Engineer: The target is D,D-heptose 1,7-bisphosphate phosphatase from a Gammaproteobacteria bacterium: MPKLVILGRDGVINERREGGVETAEDWVPIEGSLEAIARLNHAGVLVALASNQPGVGDGRLPVHELNRIHGRLQQALARVGGHVDGIFFCPHSADAGCSCRKPAPGLLRSAALRLSVALDRVPVIGDSACDVGAAQAARARPCLVRTGRGERTLAESPDLGSACRVFADLGEAVEQILAVRPVP

The starting design is a 70-residue minibinder: METYERKVELENGEIVTVKVIKDDEKRKAEVDVKSEKDRLIIAYEPNPIFDLEEIIEFGVDLMNEIRRGR

Where does it sit?

Analyst: The binder's fourth strand pairs with the target's strand at G86 to F89, while its helix lies along the target's V63 to Q75. Its third strand faces the target's S110 and R114. Every structure and outcome here is computed rather than measured.

Engineer: What does E65→K do in the binder's helix?

Analyst: The predicted effect is strongly negative. E65 lies against the target's H64, N67 and R68, with a backbone hydrogen bond to Q75. With lysine, the binder cannot be placed reliably, perhaps because its positive charge repels that arginine.

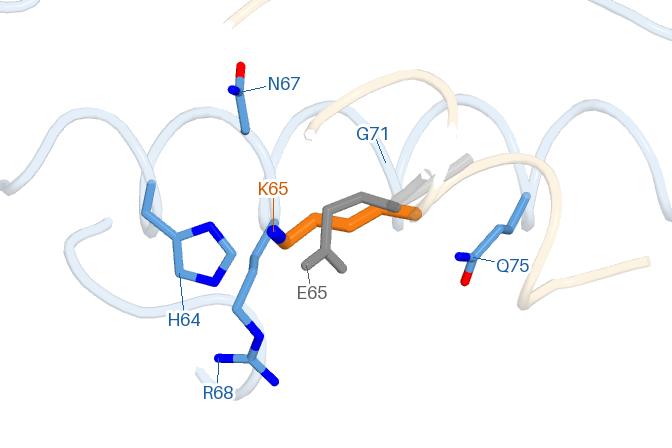
E65→K overlaid on the earlier pose near H64, N67 and R68, with the old side chain gray, the new orange and target residues blue. These views use one predicted model apiece and draw its polar contacts as dashes; the text goes by what most predictions agree on, which may be fewer bonds.

Engineer: And D61→S with E65→L?

Analyst: This variant scores far below the start. D61 hydrogen-bonds to the target's H64 and N67, whereas serine only grazes N67. Leucine keeps the backbone bond to Q75 but trades glutamate's packing for G71. Either loss could be responsible.

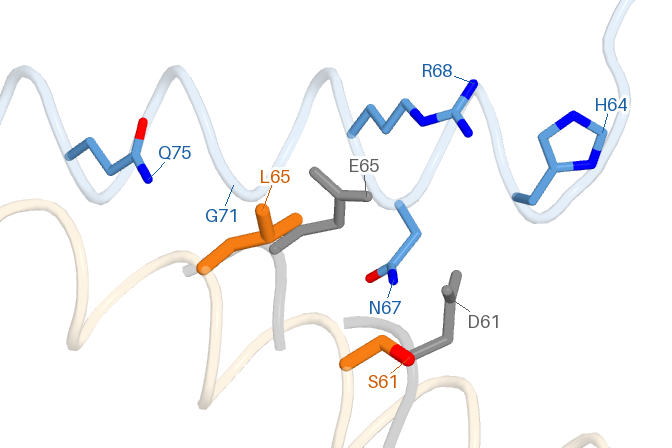
D61→S and E65→L with the target's H64, N67, R68 and G71.

Engineer: What about E65→G with G69→E, just past the helix?

Analyst: The pair is expected to hurt badly, and no reliable placement emerges. G69 only brushes the target's Q75 to begin with. An acid there evidently cannot make up for removing E65's side chain, and glycine may also loosen the helix.

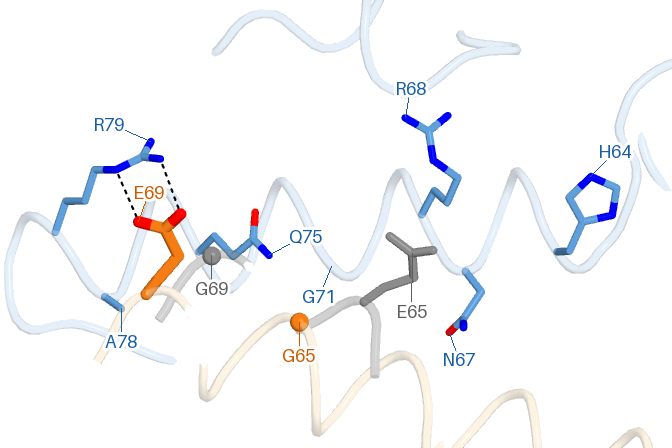
E65→G and G69→E with the target's R68, Q75 and R79.

Engineer: How does E30→F fare on the third strand?

Analyst: It scores above the start and becomes the running best. Glutamate forms a salt bridge with the target's R114. Phenylalanine gives that up, but still rests against R114 and adds F88 and S110. Covering this partly nonpolar patch seems worth more than the charge pair.

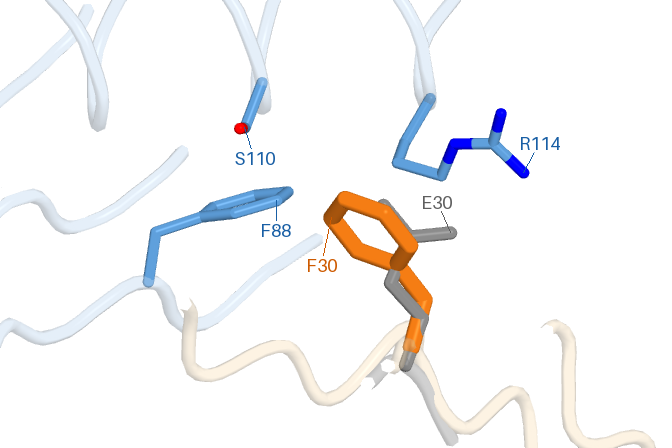
E30→F with the target's F88, S110 and R114.

Engineer: Suppose the helix takes F58→L and L62→S.

Analyst: The predicted effect is very negative. F58 spans the target's V63, N67 and F89, while leucine reaches only N67. Serine swaps L62's packing on N67 and H70 for a hydrogen bond to N67. The binder's F30 also leaves F88 and S110, suggesting that smaller side chains here unsettle the wider interface.

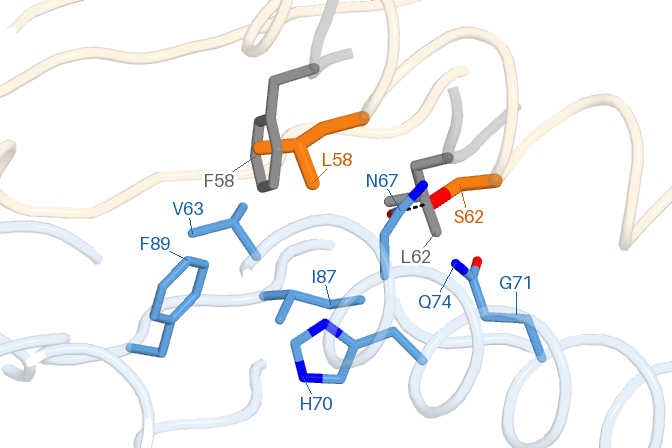
F58→L and L62→S with the target's V63, N67, H70 and F89.

Engineer: What comes of A43→G on the fourth strand, with R68→K in the binder's helix?

Analyst: They are expected to help, and both join F30 in the running best. Glycine loses alanine's contact with the target's F88 but keeps the backbone bonds to I87 and F89. Lysine, like arginine, hardly meets Q75. The binder's I21 now reaches R114, so the sheet may settle differently, but neither change can be credited alone.

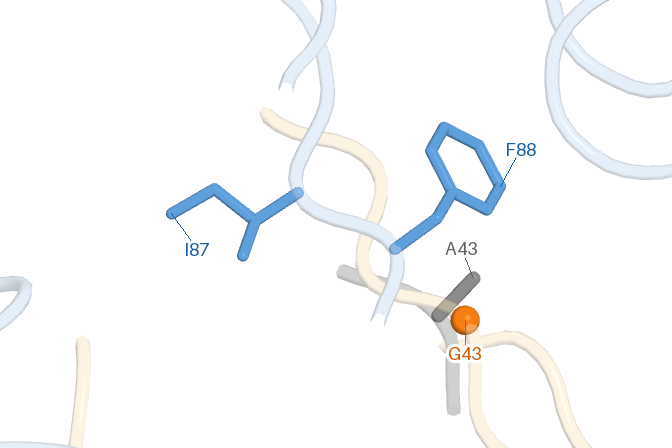
A43→G with the target's I87 and F88.

Engineer: How about D61→E with L62→D?

Analyst: That scores far below the running best, with no dependable pose. The original residues engage the target's H64, N67 and H70. Putting a charge where leucine packs is plausibly costly, since burying a carboxylate strips away its water.

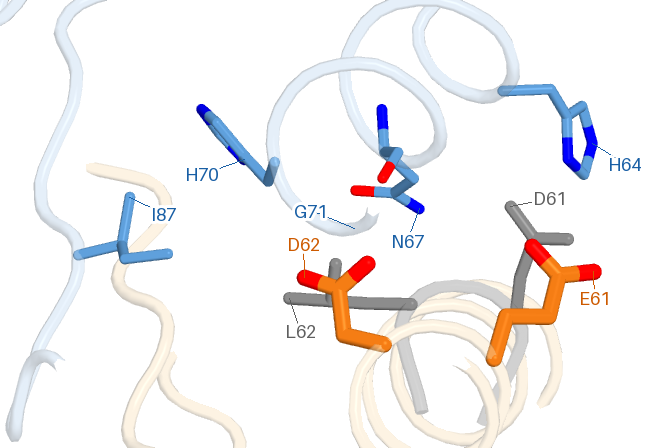
D61→E and L62→D with the target's H64, N67 and H70.

Engineer: And F30→N with L62→M?

Analyst: A large negative effect is predicted. Asparagine gives up the ring's coverage of the target's F88 and S110 and scarcely reaches R114. Methionine keeps N67 but exchanges H70 for F89, and the binder's D61 packs less well. The blame cannot be divided.

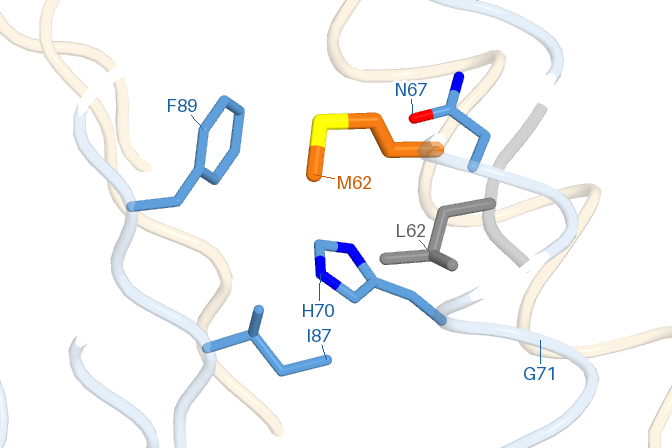
L62→M with the target's N67, H70 and F89.

Engineer: What does D61→E do by itself?

Analyst: It is expected to hurt, though less than when paired with L62→D. Glutamate retains the hydrogen bonds to the target's H64 and N67 but no longer packs against N67, and the binder's E65 slips off both. The charge is unchanged, so the extra length is the likely problem.

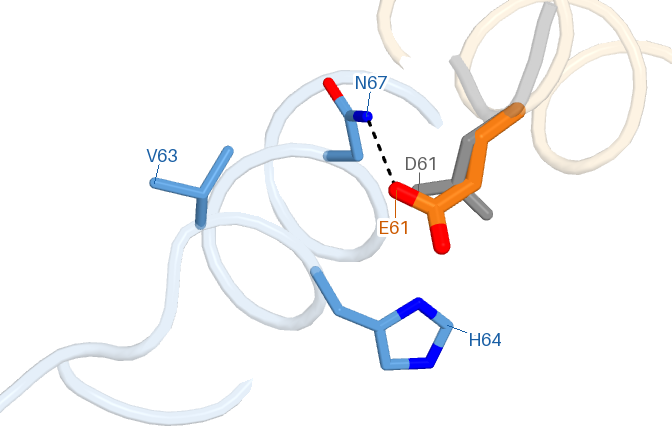
D61→E with the target's V63, H64 and N67.

Engineer: What about F58→I with I66→N, both in the helix?

Analyst: The variant scores well below the running best. Isoleucine keeps the target's V63 and the backbone bond to N67, but loses the ring's packing against N67 and F89. Asparagine still meets Q74. The missing ring is a plausible cause, although both changes may contribute.

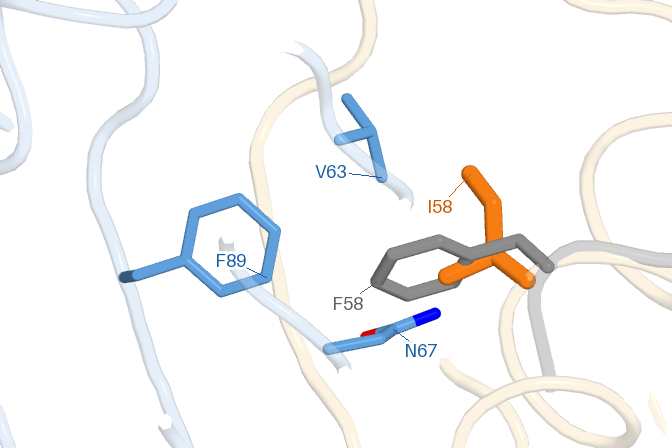
F58→I with the target's V63, N67 and F89.

Engineer: And F50→E, in the loop before the helix?

Analyst: The predicted effect is neutral, so the running best stands. Neither residue makes lasting contact with the target, which probably explains why such different chemistry is tolerated.

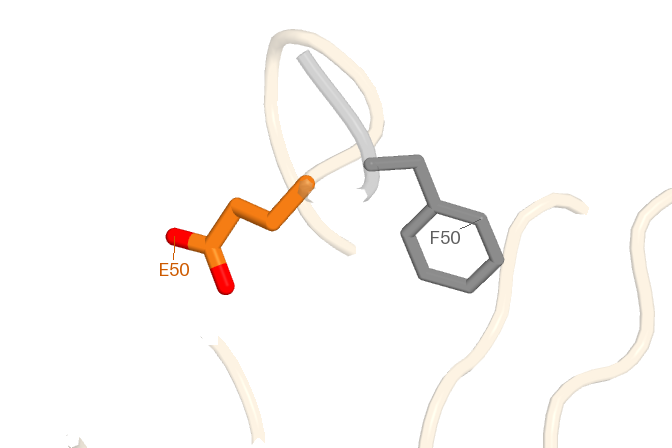
F50→E, with no target residue close enough to draw.

Engineer: What of E45→G, earlier in that loop?

Analyst: It scores about level and is not kept. Glutamate rests on the target's H92 and C100, which glycine merely skims, while the binder's I49 gains contact with V63. This side chain appears dispensable.

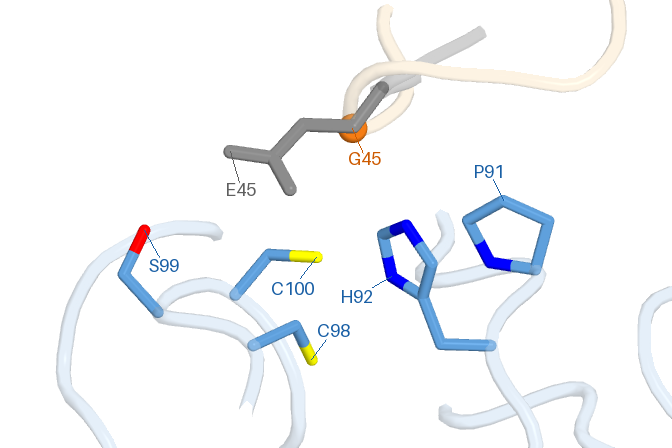
E45→G with the target's P91, H92 and C100.

Engineer: How do F30→Y and G69→Q fare together?

Analyst: They are expected to make little difference and are not carried forward. Tyrosine preserves the packing on the target's F88, S110 and R114 and adds a hydrogen bond to S110. Glutamine finds no stable partner. New backbone bonds reach Q75, but the binder's R70 approaches the target's like-charged R72, so gains and costs may cancel.

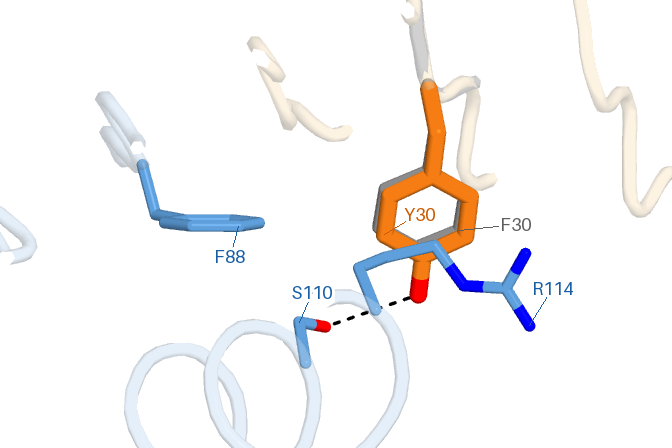
F30→Y with the target's F88, S110 and R114.

Engineer: What happens with D61→F?

Analyst: It is expected to hurt a great deal. The ring lies against the target's N67 and R68 but cannot reproduce aspartate's hydrogen bonds. The binder's G43 also loses its backbone bond to F89, suggesting that the added bulk disturbs the strand pairing.

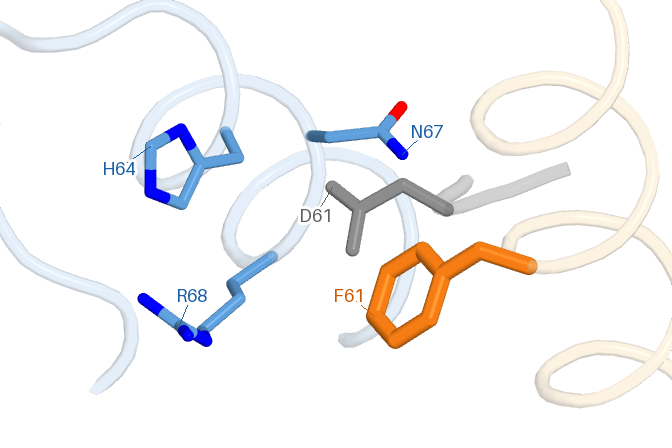
D61→F with the target's H64, N67 and R68.

Engineer: And L62→N?

Analyst: This scores far below the running best. Asparagine hydrogen-bonds to the target's N67 but abandons leucine's packing on N67 and H70, and the binder's D61 loses H64. A snug nonpolar fit here seems to position the neighboring polar contacts.

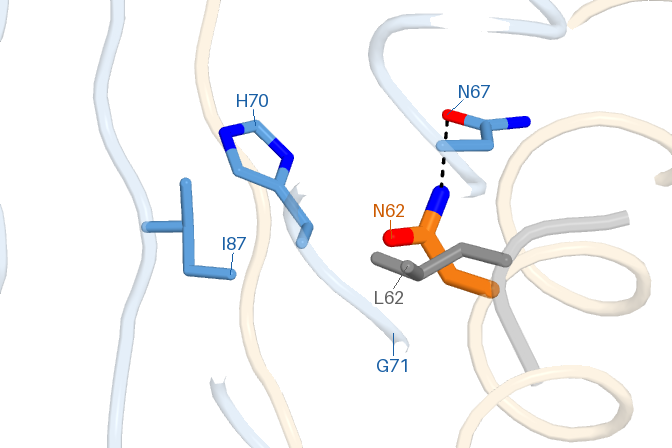
L62→N with the target's N67, H70 and I87.

Engineer: What about Y44→W on the fourth strand?

Analyst: The predicted effect is negligible, and tyrosine stays. Both rings lie on the target's F89. Tryptophan also reaches P91, with no apparent benefit.

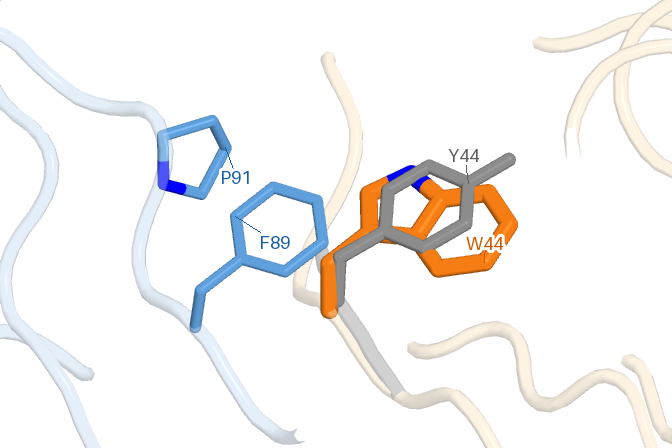
Y44→W with the target's F89 and P91.

Engineer: And E45→M with E65→M?

Analyst: The predicted effect is sharply negative. M45 keeps the target's H92 and C100. M65 retains R68 and the backbone bond to Q75 but loses H64 and N67, as does D61's packing. Since position 45 tolerates glycine, losing E65 is the likelier cause.

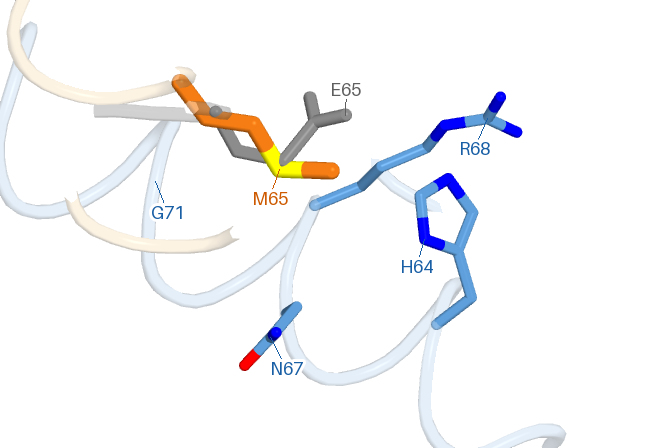
E65→M with the target's H64, N67 and R68.

Engineer: Which design comes out best overall?

Analyst: The one carrying E30→F, A43→G and R68→K, which scores above the start and has a confidently predicted interface: METYERKVELENGEIVTVKVIKDDEKRKAFVDVKSEKDRLIIGYEPNPIFDLEEIIEFGVDLMNEIRKGR

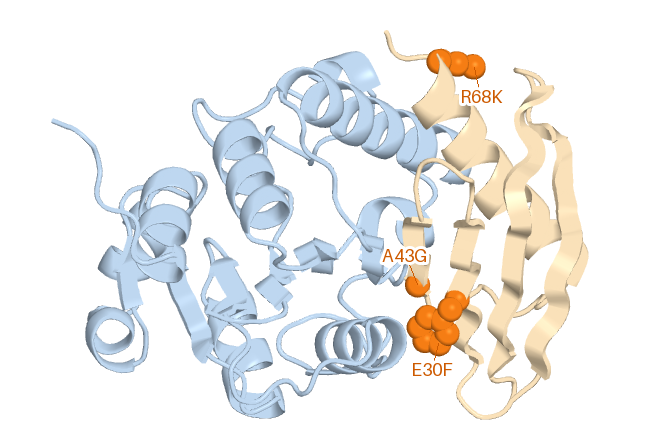
The final complex, with the target pale blue, the binder pale orange and side chains that differ from the start as orange spheres.

Engineer: So what does this target want from a binder?

Analyst: The predictions favor backbone pairing from the binder's I41 and G43 to the target's D85, I87 and F89, alongside an aromatic residue at binder position 30 covering the target's F88, S110 and R114.

In the binder's helix, they favor a short acid at 61 for the target's H64 and N67, leucine at 62 against N67 and H70, and glutamate at 65 near R68. Phenylalanine at 58, bridging to V63 and F89, also looks preferable, though it is only ever replaced alongside another change.

The binder's loop positions 45 and 50 appear permissive, and position 44 accepts a larger ring. The predictions argue against a positive charge at 65, extra length or bulk at 61, and polar residues at 62, even those that gain a hydrogen bond.